User: The target is a YybH family protein from an unclassified Paraflavitalea.

Target sequence: MLDTKKLEQAFGQGARSRKAEAAHRGFAGAVAALETFYYAFNNRDIDAMHDVWDEVDQIQLNNPVGGIIRGREEVMALYTRIFYGHARVWVELSDIFYYASEEMVVFAGTEHGAFTREGITIPLKIRTTRLFTYRDHHPHQWVQVHHHGSIDDADVLQRYQAAVL

Starting minibinder: SENLEEARALVEELRRMLKSGDYELEDAEEVMARIVERVTSADIREKIAAELRELRAELGDDTEKAKEGKLLVDVLLEVFAYF

Predicted structure:
């Protein structure tokens, strides 16, 4: 039976690495893994990002600007491009609901953030789902196995605005 | 697709802005954000990126505004390379 509730925390640029706690079984460990992901992303820590994702071929990332990336090599190549690129990107997950079992937790919420390069800013708003499982073999920890992001849009409003302006 | 057609229209709006140089940065950023919102598939991303590379080649670098225009296009292309 799934435990489902709202998580009152938000995880953004203040997120801290909680890798040691992410090794513990239970929901608190899954939350620690989630926070550690945002630490790794917002601090451009490629080693931490490497450790947050599972090592199996079945991991998947559904890119908010289109495409599906499968497998550890391709997922890490994406983060390498982001972390070593010209732009700075930050994101914060908030409005988080979760669906939890003993060995799997799904977190769903809204990511807000920005993509900034040389004074140019593109705001980001992404409907986001992240799936974590507990890896019950060495090294034991909660790890992300799936992410889906969709750019939140106002298609109806924008189509109306385009038609009347 | 409808998203593709809308993204192309926004690229044309951006082209007009950047080639004229008659724009405020925040207005160009708004158009760029709207383009990103329309890029919902890899097919759209590839087509829009190709059009942006063509726009980039049309811009000069003789003025600070033209250099800014190339930077704005490069920012969009970087977004599409990362996400």
């Amino acid at each position: 039976m799934l435990d489902t509730k709202k998580l009152e925390q938000a995880f953004g640029q203040g997120a801290r690495s909680r890798k040691a706690e992410a090794a513990h079984r239970g929901f608190a460990g899954a939350v620690a893994a989630l926070e550690t992901f945002y630490y790794a992303f917002n601090n451009r820590d490629i080693d931490a990002m490497h450790d947050v994702w599972d090592e199996v071929d079945q991991i998947q990332l559904n890119n908010p600007v289109g495409g599906i990336i499968r497998g550890r090599e391709e997922v890490m190549a994406l983060y390498t491009r982001i972390f070593y690129g010209h732009a700075r990107v930050w994101v914060e997950l908030s409005d988080i609901f979760y669906y939890a079992s003993e060995e799997m937790v799904v977190f769903a919420g809204t990511e807000h953030g920005a993509f900034t390069r040389e004074g140019i800013t593109i705001p980001l708003k992404i409907r986001t789902t992240r799936l974590f499982t507990y890896r019950d073999h060495h090294p034991h920890q909660w790890v992300q196995v799936h992410h889906h992001g969709s750019i939140d849009d106002a298609d109806v409003l924008q189509r109306y605005q385009a038609a009347v302006l | 697709s409808e998203n593709l057609e809308e993204a192309r229209a926004l690229v044309e709006e951006l082209r007009r802005m950047l080639k004229s140089g008659d724009y405020e940065l925040e207005d160009a950023e708004e158009v760029m954000a709207r383009i990103v919102e329309r890029v919902t598939s890899a097919d759209i991303r590839e087509k829009i990126a190709a059009e942006l590379r063509e726009l980039r080649a049309e811009l000069g670098d003789d003025t600070e505004k033209a250099k800014e225009g190339k930077l704005l296009v490069d920012v969009l292309l970087e977004v599409f390379a990362y996400f």

All structures and binding effects discussed here are predictions, and none has been measured.

What happens when the binder takes Ala42Ser and Glu78Phe?

Expert: The modelled interface deteriorates sharply, and no reliable binding arrangement emerges. Ala42 only grazes the target's Gly66 and Gly67. Glu78 forms a salt bridge with target Arg117, hydrogen-bonds to the backbone of His86 and Ala87, and rests against Phe115. Phenylalanine cannot make those polar bonds, a plausible cause, though the two mutations are not separated.

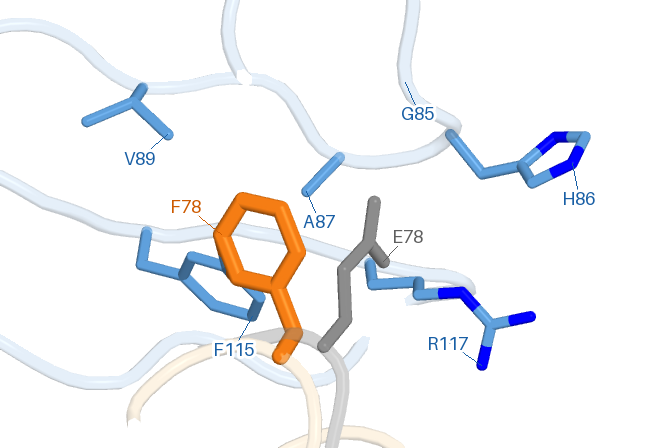
Glu78Phe near target His86, Ala87, Phe115 and Arg117, with the old side chain gray, the new one orange and target residues blue. These views use one predicted model apiece and draw its polar contacts as dashes; only those that persist from model to model count as bonds in the text.

User: What about Arg38Lys with Tyr82Leu?

Expert: Predicted affinity decreases, and the binder's placement becomes uncertain. Arg38 makes only marginal contact with target Asp155, whereas Tyr82 lies against the target's Arg81, Ile82, Gly85 and Phe115 and hydrogen-bonds to the His86 backbone. Leucine has neither ring nor hydroxyl, which may account for the loss, but Lys38 could contribute.

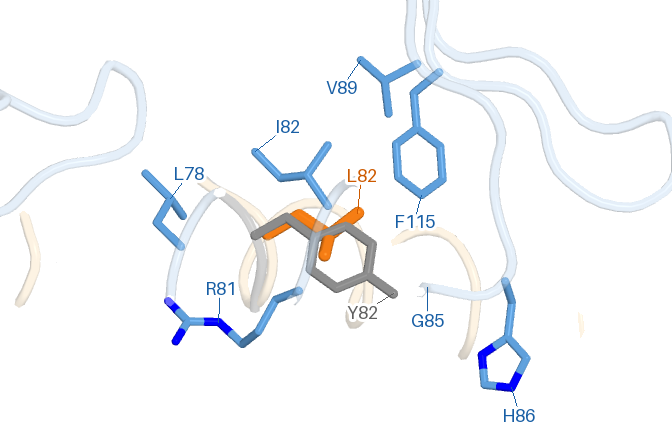
Tyr82Leu among target Arg81, Ile82, His86 and Phe115.

User: And Arg45Met with Leu71Ala?

Expert: Predicted affinity decreases steeply, with no convincing bound structure. Methionine cannot reproduce Arg45's hydrogen bonds to the backbone of target Val65 and Gly66, and alanine lacks Leu71's reach toward target Glu118 and Ile120. Either loss could matter.

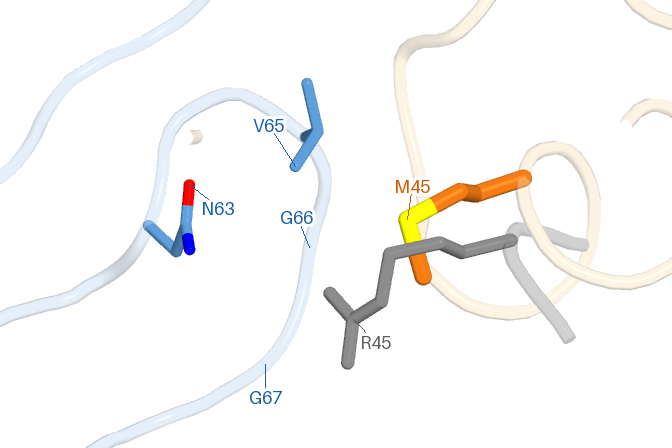
Arg45Met beside target Val65 and Gly66.

User: How does Glu78Ile fare alone?

Expert: The modelled interface deteriorates greatly, and the binder finds no dependable position. Isoleucine can neither pair with target Arg117 nor hydrogen-bond to the His86 and Ala87 backbone, so hydrophobic bulk seems a poor substitute for the carboxylate.

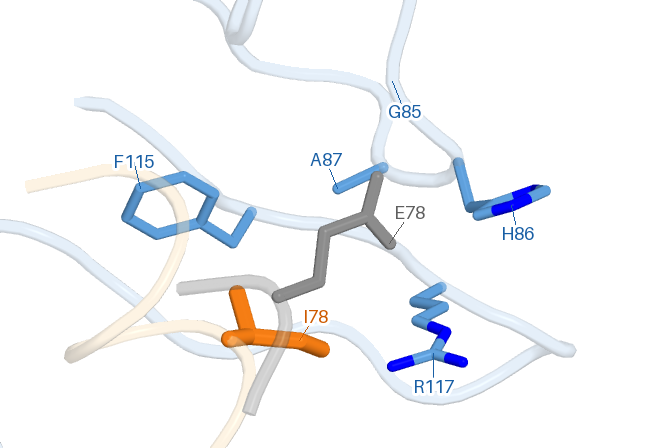
Glu78Ile with target His86, Ala87, Phe115 and Arg117.

User: What does Glu78Arg do?

Expert: It brings another large decrease in predicted affinity, again without a trustworthy complex. A positive charge replaces the acidic partner of target Arg117. Every replacement so far removes the carboxylate, suggesting that this group anchors the binder.

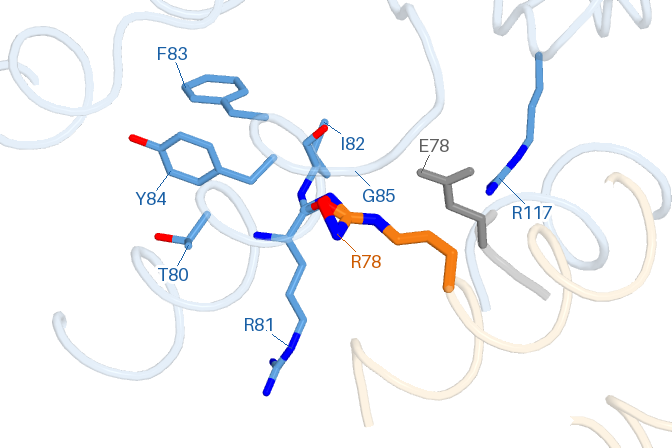
Glu78Arg with target Arg81, Gly85 and Arg117.

User: What comes of Arg38Lys with Val79Phe?

Expert: The modelled interface improves, and this mutant becomes the running best. Val79 packs against target Phe115 alone, while the larger Phe79 also reaches Ile122 and Leu124, apparently filling out a hydrophobic patch. Lys38 forms salt bridges with target Asp153 and Asp155, although it sits near the like-charged Arg159.

The binder also gains backbone hydrogen bonds to target Asn63 and Val65, while giving up packing against Thr121, Pro123 and Ile151. Either mutation could be driving the gain.

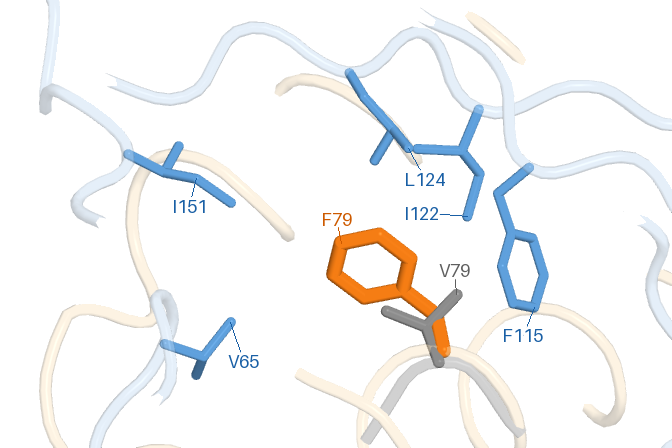
Val79Phe facing target Phe115, Ile122 and Leu124.

User: With those carried forward, what does Arg45Ser do?

Expert: Predicted affinity is essentially unchanged, so the running best stands. Arg45 packs against target Val65 and hydrogen-bonds to the Gly66 backbone, whereas serine merely brushes Val65. Those contacts appear dispensable here. That hints at Leu71Ala as the trouble in the earlier pair, though both the background and the substitution at 45 differ.

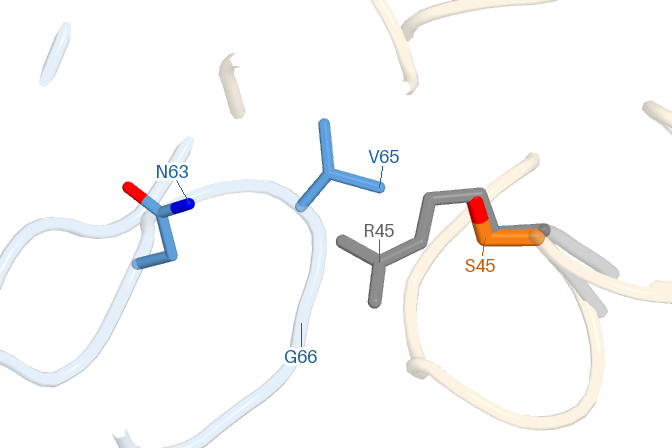
Arg45Ser next to target Asn63, Val65 and Gly66.

User: How about Thr40Asn and Leu76Tyr?

Expert: The modelled interface holds about level, and neither is kept. Both threonine and asparagine at 40 make only glancing contact with target Val65. Tyr76 packs against target Ile122, which leucine only skims, but the binder's Val36 loses its hold on that same residue, perhaps cancelling the benefit.

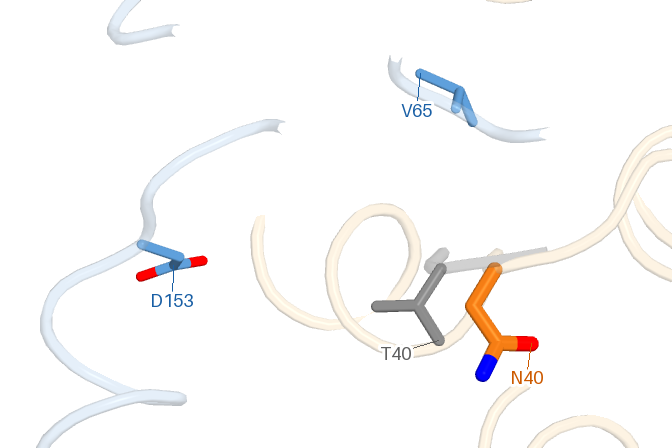
Thr40Asn near target Val65 and Asp153.

User: And Leu76Ala?

Expert: Predicted affinity decreases. Leucine and alanine both make little contact with target Ile122, so direct contacts don't explain it. Elsewhere, backbone hydrogen bonds from binder Ser41 to target Val65 and from binder Tyr82 to target Asn63 disappear. Since tyrosine is tolerated, bulk at 76 may help position the binder's helices.

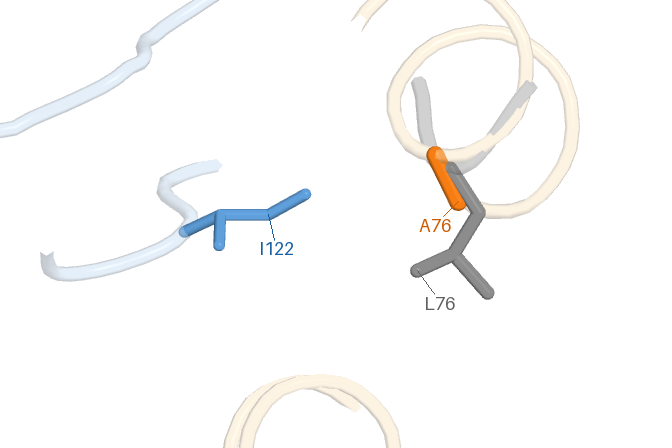
Leu76Ala beside target Ile122.

User: What is the effect of Ser41Thr with Leu72Ile?

Expert: Predicted affinity increases, making this the running best. Oddly, both positions loosen their contact: Thr41 loses serine's backbone hydrogen bond to target Val65, and Ile72 only grazes target Ile120, which leucine packs against. Binder Phe83 trades target Leu124 for Phe115. The contacts offer no clear explanation, and neither mutation can be credited alone.

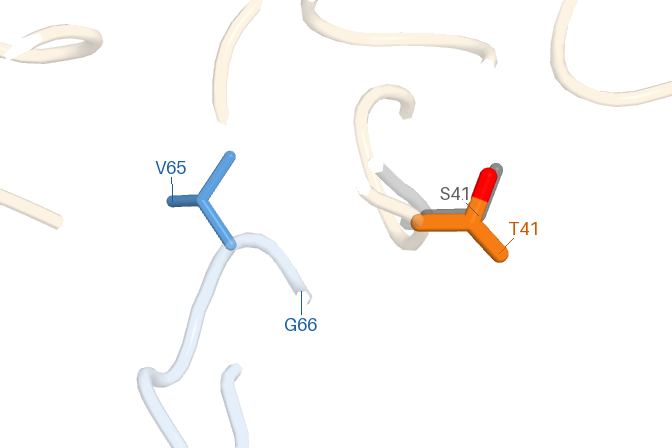
Ser41Thr alongside target Val65 and Gly66.

User: What about Glu2Arg and Ala81Met?

Expert: Predicted affinity hardly moves, so the running best remains. Glu2 is only loosely in touch with target Arg159, and Arg2 puts a like charge nearby. Met81 gains a hydrogen bond to target Arg81, but through its backbone, which needs no particular side chain. Meanwhile, binder Tyr82 loses hydrogen bonds to target Asn63 and Arg81.

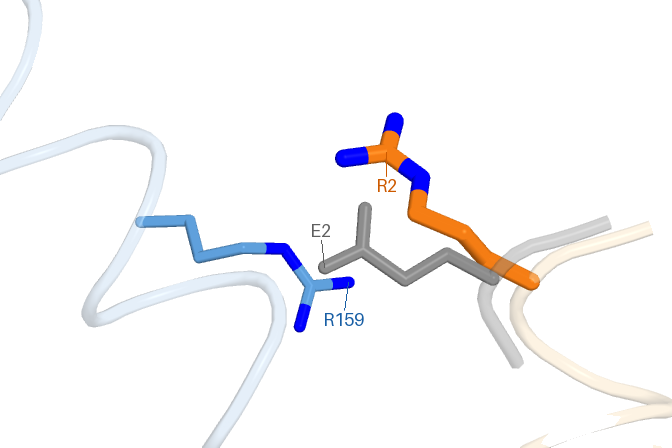
Glu2Arg near target Arg159.

User: What if Phe79Val restores the original residue?

Expert: The modelled interface deteriorates substantially. Phe79 spans the target's Val65, Phe115, Ile122 and Leu124, while valine retains only Phe115. The binder's Tyr82 and Phe83 also lose hydrogen bonds. This single mutation isolates the value of Phe79, whose ring probably both buries hydrophobic surface and seats the end of the helix.

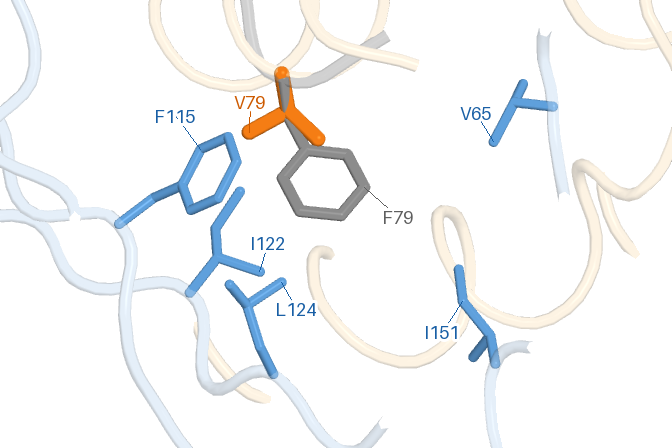
Phe79Val opposite target Val65, Phe115, Ile122 and Leu124.

User: How does Glu2Arg do with Thr40Val?

Expert: There is no appreciable change in the modelled interface, and neither is adopted. Arg2 packs against target Arg159 despite their matching charges. Val40 lightly touches target Gly66, much as threonine does, so the hydroxyl seems to contribute little.

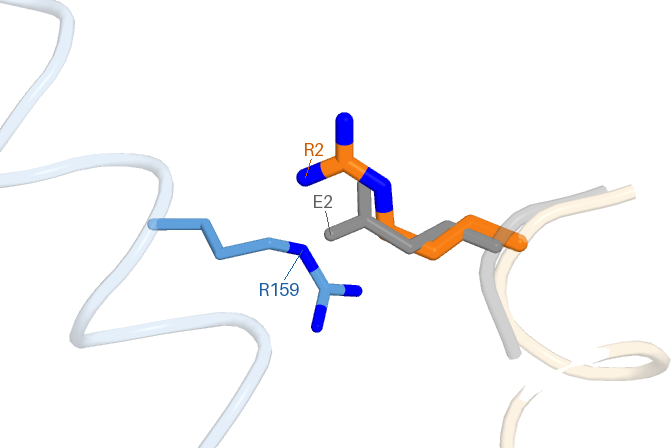
Glu2Arg with target Arg159.

User: And Asn3Ala?

Expert: The modelled interface improves, and the mutant takes over as the running best. Asn3 sits at the fringe of target Asp153, and alanine makes no lasting target contact, so contacts don't account for the gain. Alanine favors helices and may steady the start of the binder's first one.

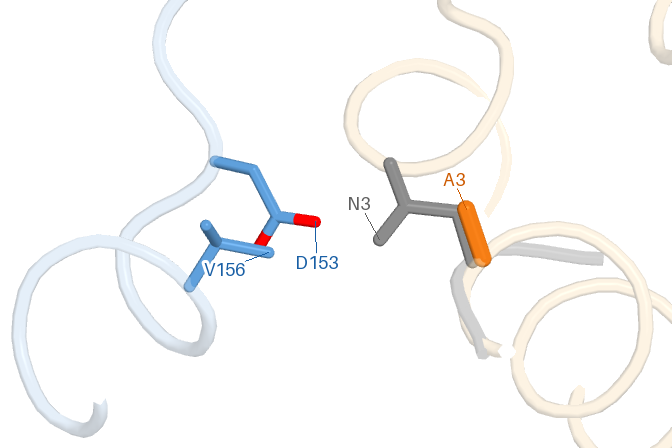
Asn3Ala near target Asp153 and Val156.

User: What happens with Thr40Val and Glu51Asp?

Expert: Predicted affinity stays about the same, and the running best is retained. Either residue at 40 just skims target Gly66, and neither acid at 51 engages the target steadily, consistent with both positions being peripheral.

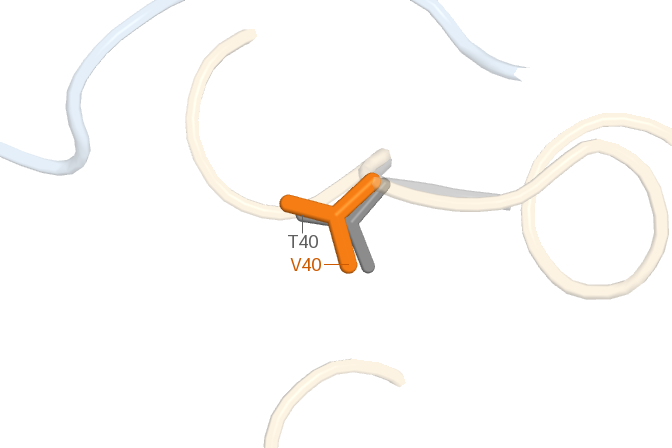
Thr40Val, with no target residue close enough to be drawn.

User: What about Glu2Arg with Lys38Arg?

Expert: Predicted affinity decreases dramatically. In the running best, Glu2 now forms a salt bridge with target Arg159, which Arg2 turns into a like-charge pairing. Arg38 keeps lysine's salt bridges to target Asp153 and Asp155 but loses its packing against Asp153, and binder Leu25 loses target Ile120. The earlier tolerance of Glu2Arg points toward Lys38Arg, but those mutants had no Glu2 salt bridge to lose, so the cause remains unresolved.

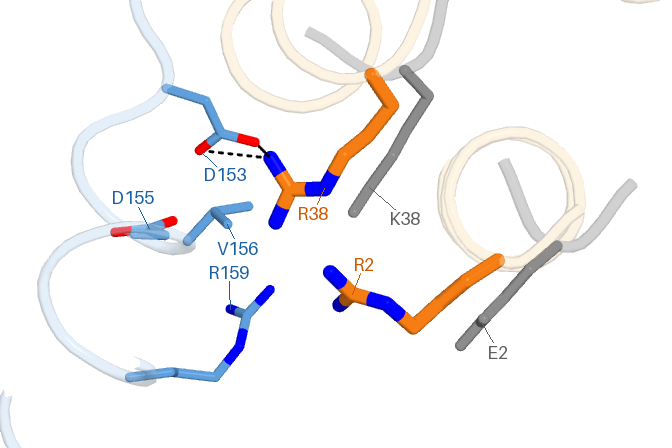
Lys38Arg and Glu2Arg with target Asp153, Asp155 and Arg159.

User: Which design is best overall?

Expert: The one carrying Asn3Ala, Arg38Lys, Ser41Thr, Leu72Ile and Val79Phe. Its modelled interface is confidently predicted and greatly improved over the start.

Its sequence: SEALEEARALVEELRRMLKSGDYELEDAEEVMARIVEKVTTADIREKIAAELRELRAELGDDTEKAKEGKLIVDVLLEFFAYF

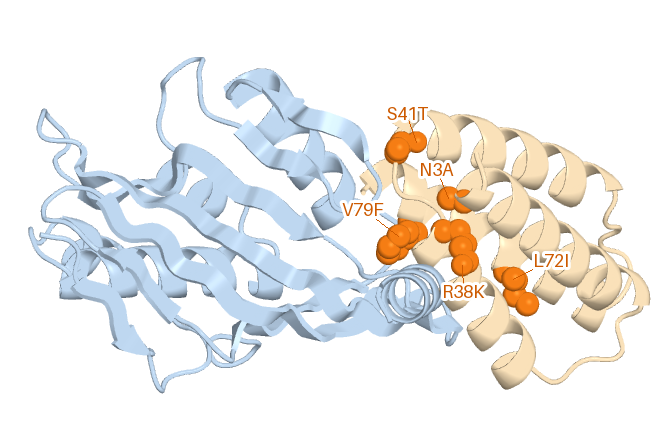
The whole final complex, with the target pale blue, the binder pale orange and side chains that differ from the start as orange spheres.

User: What does this target want from a binder?

Expert: The predictions favor an interface carried by the binder's fourth helix. The clearest preferences are glutamate at 78, pairing with target Arg117 and the His86 and Ala87 backbone, and a large hydrophobic ring at 79, covering target Val65, Phe115, Ile122 and Leu124. Binder Leu71 and Val75 extend the hydrophobic contact toward target Ile120, while Tyr82 and Phe83 pack around target Phe115 and bond to Asn63 through their backbones. Leu71 and Tyr82 look worth keeping, though each is changed only in a pair, and Val75 and Phe83 are untested.

At the edge, the predictions lean toward Lys38 facing the target's Asp153 and Asp155, Glu2 facing its Arg159, alanine at 3, and Thr41 together with Ile72. Binder positions 40, 45, 51 and 81 appear more forgiving. The changes to avoid are a hydrophobic or positive residue at 78, a small side chain at 76 or 79, and arginine at both 2 and 38.